# Mutating an antibody Fv against a Paenibacillus helix-turn-helix protein

The target was a helix-turn-helix domain containing protein from an unclassified Paenibacillus: MLERLKIYIACEDVNMIWDERDVLAFDSMWNEGLSIEDIAKSFDRDADEIALLIMDRARRGLIKNRPNGVFGRRMPA

The starting Fv, with VH and VL each numbered sequentially: VH: QVQLEQSGAEVKKPGSSVKVSCKASGPGSNSRYISWVRQAPGQGLEWMGRIDRYNGIANYAQKFQGRVTFTADKSTATSYMELRSLKSEDTAVYYCARKQILDGSRAMDVWGLGTTVTVSS VL: DIVMTQSPLSLPVIPGEPASISCRSSQSLISILGRNKLDWYLQKPGQSPQLLIYLASNRASGVPDRFSGSGSGTDFTLTISRVEAEDVGVYYCLQSLSLIRLTFGGGTKLEIK

Computed backbone of the complex, before any changes:
Amino acid sequence: MLERLKIYIACEDVNMIWDERDVLAFDSMWNEGLSIEDIAKSFDRDADEIALLIMDRARRGLIKNRPNGVFGRRMPA
Amino acid sequence: QVQLEQSGAEVKKPGSSVKVSCKASGPGSNSRYISWVRQAPGQGLEWMGRIDRYNGIANYAQKFQGRVTFTADKSTATSYMELRSLKSEDTAVYYCARKQILDGSRAMDVWGLGTTVTVSS
Amino acid sequence: DIVMTQSPLSLPVIPGEPASISCRSSQSLISILGRNKLDWYLQKPGQSPQLLIYLASNRASGVPDRFSGSGSGTDFTLTISRVEAEDVGVYYCLQSLSLIRLTFGGGTKLEIK
């Protein structure tokens, strides 16, 4: 009797497509220490999509860890 | 303030198609995503999908996959929803809405006035 | 798809009294960054929907502070501390955890007794 394993595809419900110019701009914003919320606002994208890009760029060695991680520097009001 | 202006009411026969337009104007009219939501008479809101206006990539709710097409003309700030093979069950008000970033997440805070589509023989 | 279940379906209220509307999801709406991806909308009679609450508890611009949202994970509540006549309409919750496959609750009609 053949049983097919159920397949789960992680993150299939988020937009993983980026313009390459925006990816380079993202790297600069990350290196400048902008918060994930400010980066999301800058690209008109959900912060979860920014979180996935961070992981991809970091795994490729194209961005480095920074002191405040994904939250970055909080600017005074 | 951004405003979404939708095309006028349509009366269609079963089996035909309808194309509803949604023109953005005012400050912030260049937002990236346009969503489409419909509401049959006396019924609740139903998500149809969204389009990314910059790259033309659309995502559709499963119910509409294969019957609906979203397009956008960035030069005119106008987005379109075309629903094909119309049935009487497609009689509804069709809304466009723009998703705006709020605290890093998107919400539909600007809605068009709606376009009534009536499908009858 | 994530199923959203609202209760009650109809909620008659006396002006000046509080009201609560429940929304439950078939799975947790907590995102990668720990946010509850649930919004609340009001559709007044003859009008387009309008945003009331985003990310479960944040009031949208211009929304009176008598409206508040609470809850987390799978259970969410919209509370109106003192209902006014202008609050009549149908209230909808919406999940946006699935960023390309959003789903609405079935709606709760608030009406004056």

All structures and binding outcomes described here came from computation, not experiment.

## CDR-L1 and the other contact loops

Step 1 combined VH S31M, VH G104P and VL I32F, and predicted binding was reduced relative to the starting design, which remained the reference. VH S31 had grazed target D44, VL I32 had rested against target L52, and VH G104 had shared a backbone hydrogen bond with target A47. The variant could not be placed reliably on the target. Proline restricts the backbone and lacks an amide hydrogen, making VH G104P a plausible but unproven cause.

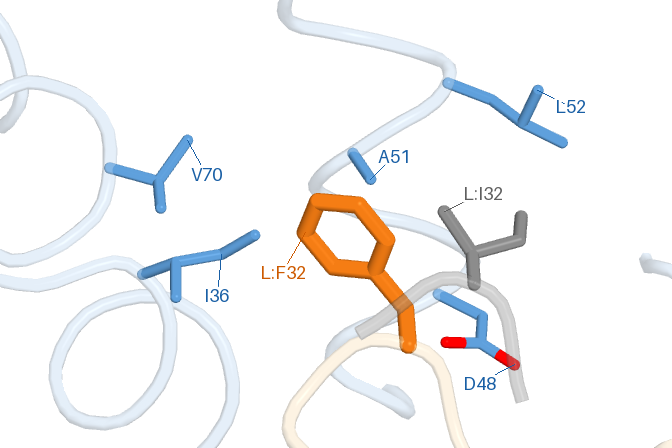
VL I32F near target I36, A51 and L52, with the old side chain gray, the new one orange and target residues blue. In every panel, a dashed line is a polar contact in that particular model; the discussion ignores those that don't recur across predictions.

Step 2, VL L97F with VL S98G, was predicted to be tolerated, without gain. Phenylalanine, like leucine, only brushed target D13, while glycine gave up serine's closer contact with it. VL I100 gained contacts with target V14 and N15, but VH Y33 and VH I101 lost some of theirs, perhaps offsetting this. Neither mutation was kept.

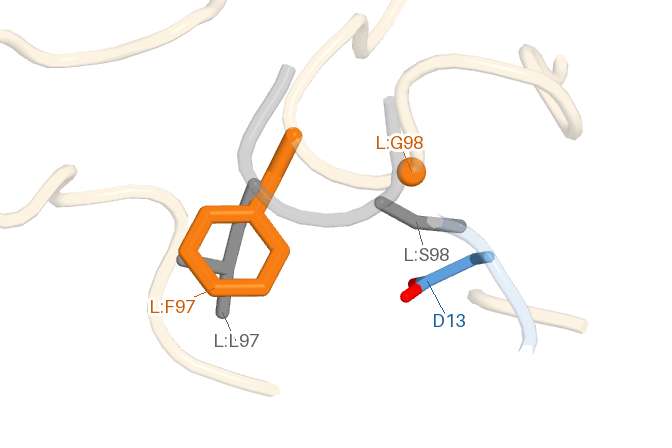
VL L97F and VL S98G beside target D13.

Step 3 made VH D103E, and computed binding went down. The aspartate had only a marginal contact with target E37, and the variant had no dependable binding mode. A longer acidic side chain might have been awkward near that glutamate in this pose, but the contacts did not establish a cause.

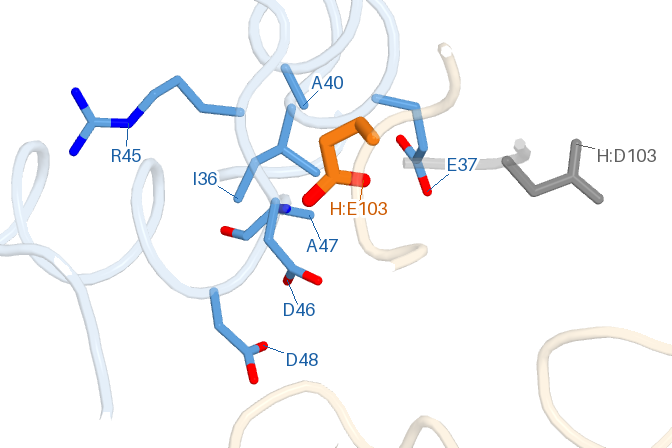
VH D103E, overlaid on the reference pose, near target E37, A40 and A47.

Step 4 paired VH R32S with VL L33Y and gave a poorer predicted binder. VH R32 had lain against target D44 and R45, hydrogen-bonding to the former through its backbone. VL L33 had met the nonpolar target residues I36 and A47. Any relief from separating the like charges was apparently outweighed, perhaps by lost contact or tyrosine's bulk, though no trustworthy complex emerged to show which.

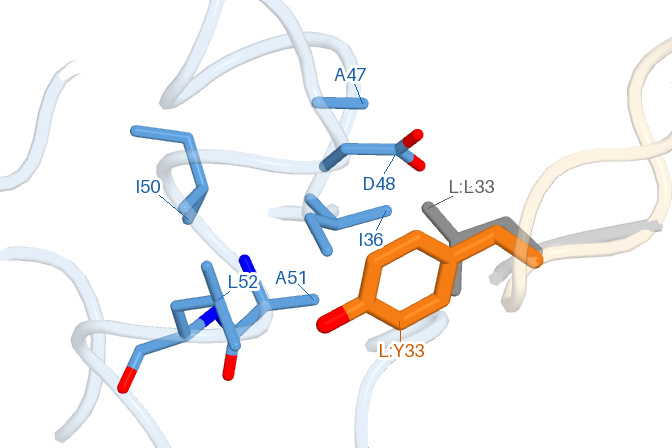
VL L33Y, overlaid on the reference pose, among target I36, A47 and A51.

In step 5, VL L33M with VL I100G was predicted to be damaging. The first mutation changed the leucine against target I36 and A47. The second removed a side chain that touched target D13, and may have loosened the backbone hydrogen bond to that residue. The variant's placement was uncertain, and the two effects could not be separated.

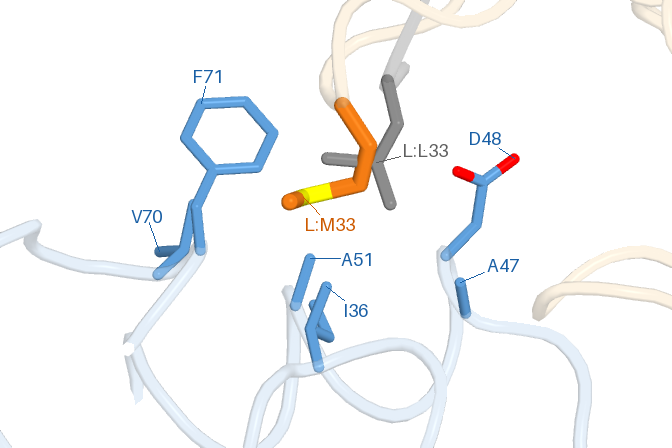
VL L33M near target I36, A47 and F71.

Step 6 introduced VH R106L, VL R35W and VL L99T, and computed binding went up. VL T99 preserved leucine's backbone hydrogen bond with target D13 and its contacts with target V14, D46 and E49. It also added hydrogen bonds to target E49 and the backbone of target N15, suggesting that a small hydroxyl-bearing side chain suited this polar patch.

VL W35 still touched target E37 but lost arginine's salt bridge. VH L106 made no consistent contact, where arginine had skimmed target D44, R45 and D46. The pose also shifted, bringing VH K99 into a salt bridge with target D44, so no single mutation could take the credit. All three were carried into the new reference.

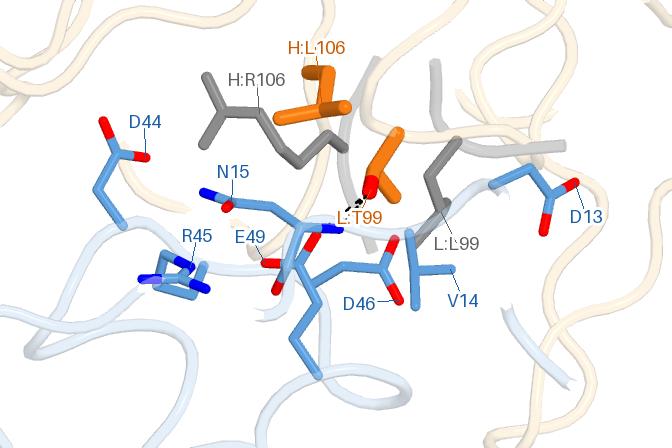
VL L99T and VH R106L with target D13, N15, D46 and E49.

## CDR-H2 and the VL loops

Step 7 tried VH N55Y with VL S96Y, and predicted binding was essentially unchanged. VH N55 had touched target D19. Tyrosine also reached target I17 and W18, and hydrogen-bonded to target D22 and the backbone of target D19. At VL 96, a faint contact with target D46 disappeared. Salt bridges from VH R32 to target D22 and from VH K99 to target D44 were also lost, possibly cancelling the gains. The reference stayed as it was.

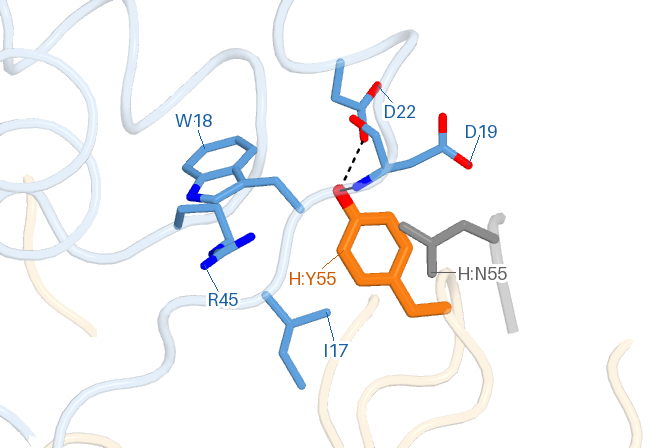
VH N55Y beside target I17, W18, D19 and D22.

Step 8, VL S98G with VL R101H, reduced predicted binding. VL S98 had hydrogen-bonded to target D13, while VL R101 had touched that residue and formed a salt bridge with target E12. Both replacements scarcely reached target D13. Histidine is shorter than arginine and mostly neutral, so the lost charge pair was a reasonable suspect, although this step did not isolate it.

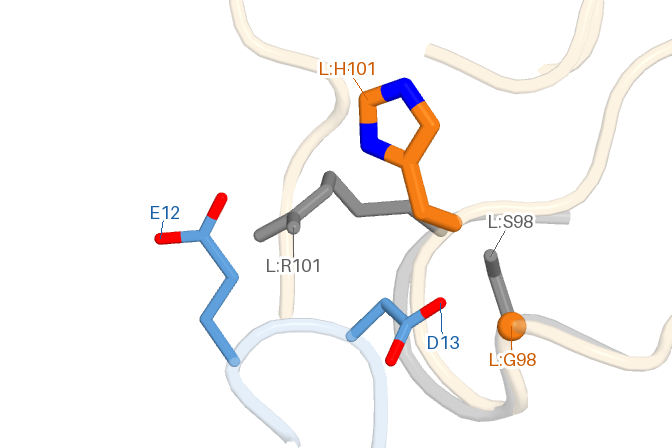
VL R101H and VL S98G with target E12 and D13.

Step 9 combined VH N59T, VH D103Q and VL L33W, producing a far poorer predicted binder. The original VH residues had only glancing contacts, with target N15 and K41 respectively, whereas VL L33 had nestled against target E37, A47 and F71. Tryptophan may have been too large there, but with three mutations and no reliable complex, this remained an inference.

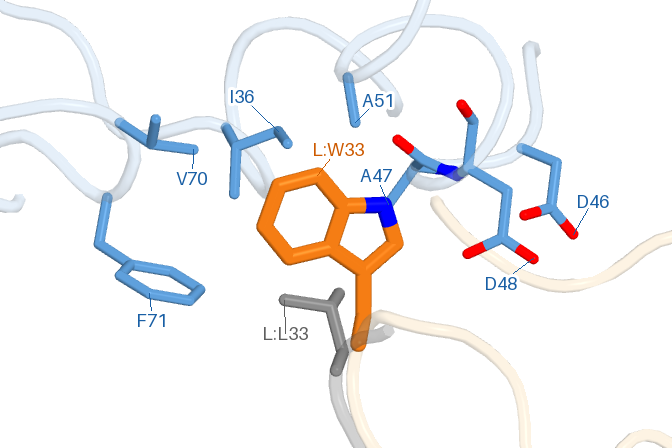
VL L33W, overlaid on the reference pose, near target I36, A47 and F71.

## CDR-L3 along target E12 to N15

With VL T99G and VL I100P in step 10, computed binding went down sharply. Both original residues had made backbone hydrogen bonds with target D13, and the variant could not be positioned with confidence. Glycine removed the threonine hydroxyl and proline removed a backbone amide hydrogen, so together they probably disrupted the pairing between these loops.

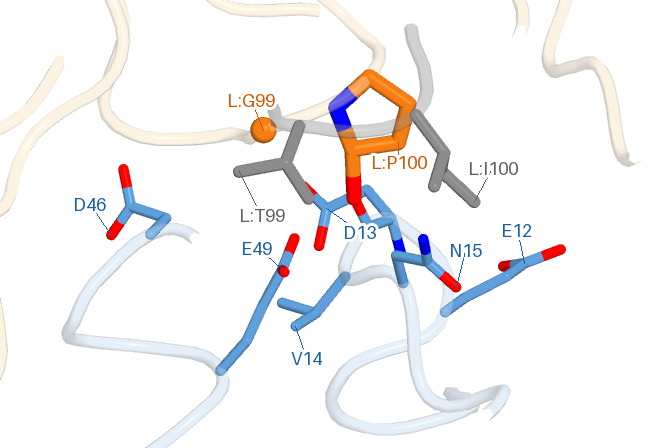
VL T99G and VL I100P near target D13, V14, N15 and E49.

Step 11 made VL I100V alone, which was predicted to be damaging. Valine still touched target D13 and N15, but lost isoleucine's contact with target V14 and its backbone hydrogen bond with target D13. Neighboring VL T99 also lost touch with target V14. Isoleucine's one extra carbon apparently helped seat this whole stretch of loop.

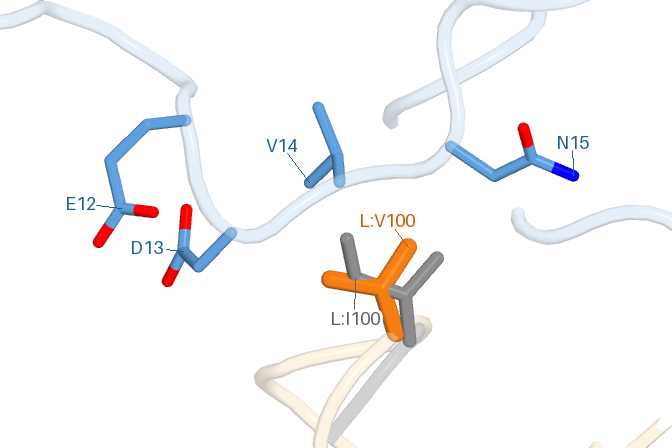
VL I100V beside target D13, V14 and N15.

Step 12 applied VL L97F and VL S98G to the current reference, and predicted binding was improved. VL 97 remained peripheral, trading light contact with target V14 and D48 for light contact with target D13 and V14. Glycine lost serine's hydrogen bond to target D13. VL R101 settled against target E12, while VL T99 sat less closely against target E49.

A more flexible backbone may have let the loop fit better. The pair had been neutral in step 2, so its value depended on the surrounding design. This time both mutations were kept.

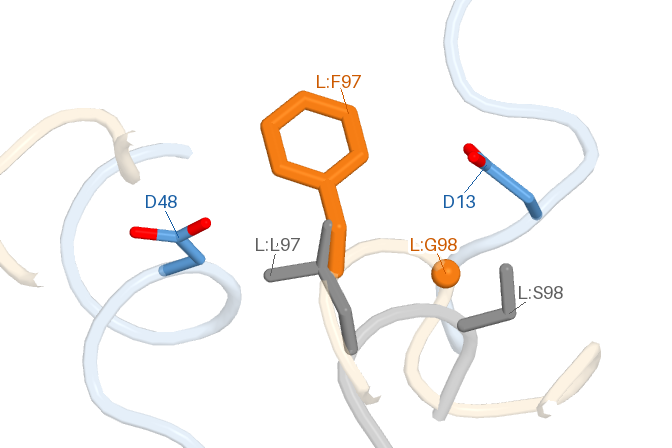
VL L97F and VL S98G with target D13 and D48.

## CDR-H3 and the edges of the interface

Step 13 brought together VH K99I, VH I101L and the reversion VL W35R, and was predicted to be advantageous. Neither residue at VH 99 held a lasting target contact in this comparison, and VH L101 covered target A40 and K41 as isoleucine had. VL R35 only skimmed target E37 and A47, where tryptophan had lain closely.

These direct contacts explained little. The gain may have arisen at target D48, which exchanged a hydrogen bond with the VL I32 backbone for one with VL S31 and a salt bridge with VL K37. The variant became the reference.

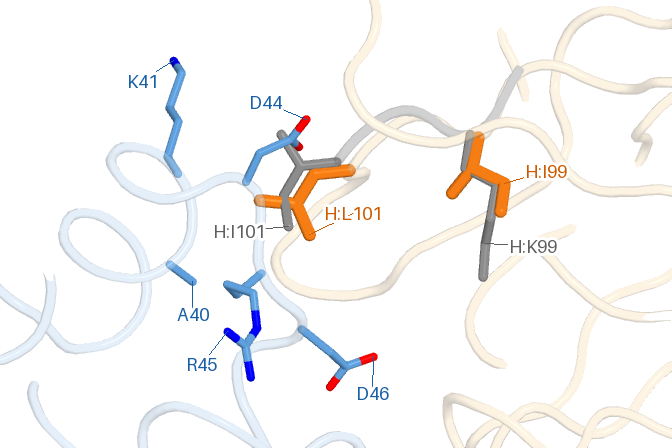
VH I101L and VH K99I near target A40, K41 and D44.

Step 14 retried VH D103E, leaving predicted binding about the same. Neither aspartate nor glutamate engaged the target consistently. Unlike in step 3, the position now seemed far enough away for the extra length not to matter. The mutation was not adopted.

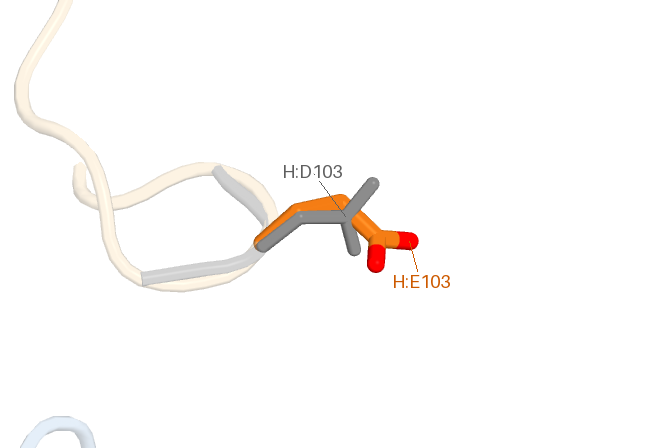
VH D103E, with no target residue near enough to be drawn.

Step 15, VH N55L, gave a better predicted binder and was carried forward. Asparagine had no stable target contact in this reference, whereas leucine met target I17, a natural nonpolar pairing. Adjacent VH Y54 also gained contact and a hydrogen bond with target D22. Tyrosine at VH 55 had reached target I17 in step 7 without net benefit, so the neighbor's response or the different background probably mattered too.

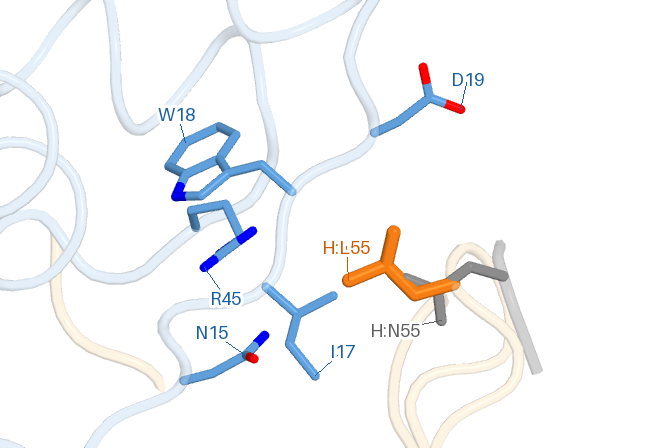
VH N55L near target I17, W18 and D19.

## CDR-L3 beside target D13

Step 16 made the reversion VL G98S, and computed binding went down. Serine regained its contact and hydrogen bond with target D13, which glycine hardly touched, but VL L33 lost contact with target A51. This single mutation showed that glycine was favored in this background, perhaps because the local hydrogen bond came at the cost of fit elsewhere. It also pointed toward VL R101H as the liability in step 8. Glycine was retained.

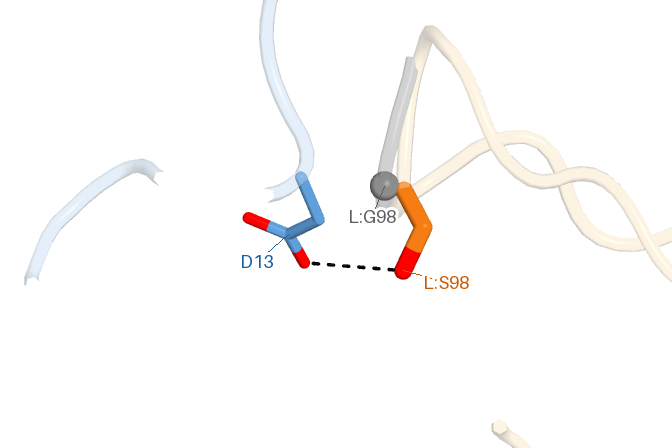
VL G98S beside target D13.

## The whole interface

The best design was the reference from step 15: VH: QVQLEQSGAEVKKPGSSVKVSCKASGPGSNSRYISWVRQAPGQGLEWMGRIDRYLGIANYAQKFQGRVTFTADKSTATSYMELRSLKSEDTAVYYCARIQLLDGSLAMDVWGLGTTVTVSS VL: DIVMTQSPLSLPVIPGEPASISCRSSQSLISILGRNKLDWYLQKPGQSPQLLIYLASNRASGVPDRFSGSGSGTDFTLTISRVEAEDVGVYYCLQSFGTIRLTFGGGTKLEIK

It carried VH N55L, K99I, I101L and R106L, together with VL L97F, S98G and L99T. It was a far better predicted binder than the start, although its interface was modelled with only moderate confidence.

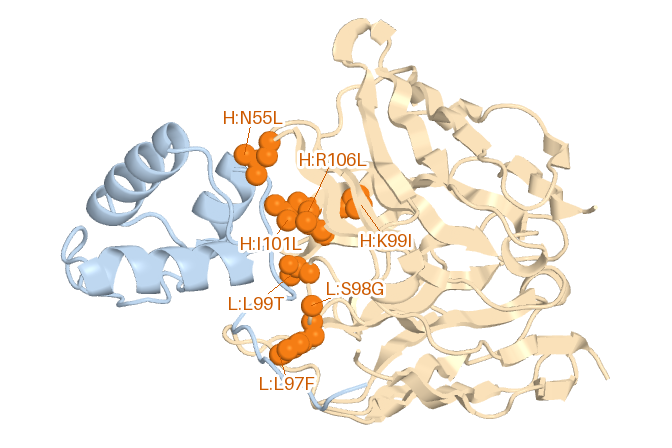
The final complex, with the target pale blue, the binder pale orange and side chains that differ from the start shown as orange spheres.

The predictions favored backbone pairing at two sites: VL T99 and VL I100 with target D13, and VH G104 with target A47. CDR-L3 did best with glycine at VL 98, a hydroxyl at VL 99 facing target E49, and isoleucine rather than valine at VL 100. The target's acidic residues were met by positive or hydrogen-bonding partners: VL R101 at target E12, VL K37 at target D46 and D48, VL S31 at target D48, VH Y54 at target D22, and VH R32 and VH Y33 around target D44.

Medium aliphatic side chains supplied much of the remaining contact, with VH L55 and VH I57 on target I17, VH L101 on target A40 and K41, and VL I32 and VL L33 across target I36, A47, A51, L52 and F71. The predictions argued against proline at the backbone-pairing positions, glycine at VL 99 or VL 100, large aromatics at VL 32 or VL 33, and losing the charge at VL 101, although each of these warnings came from combined mutations. They favored an added hydrogen bond only when the rest of the interface still fitted well around it.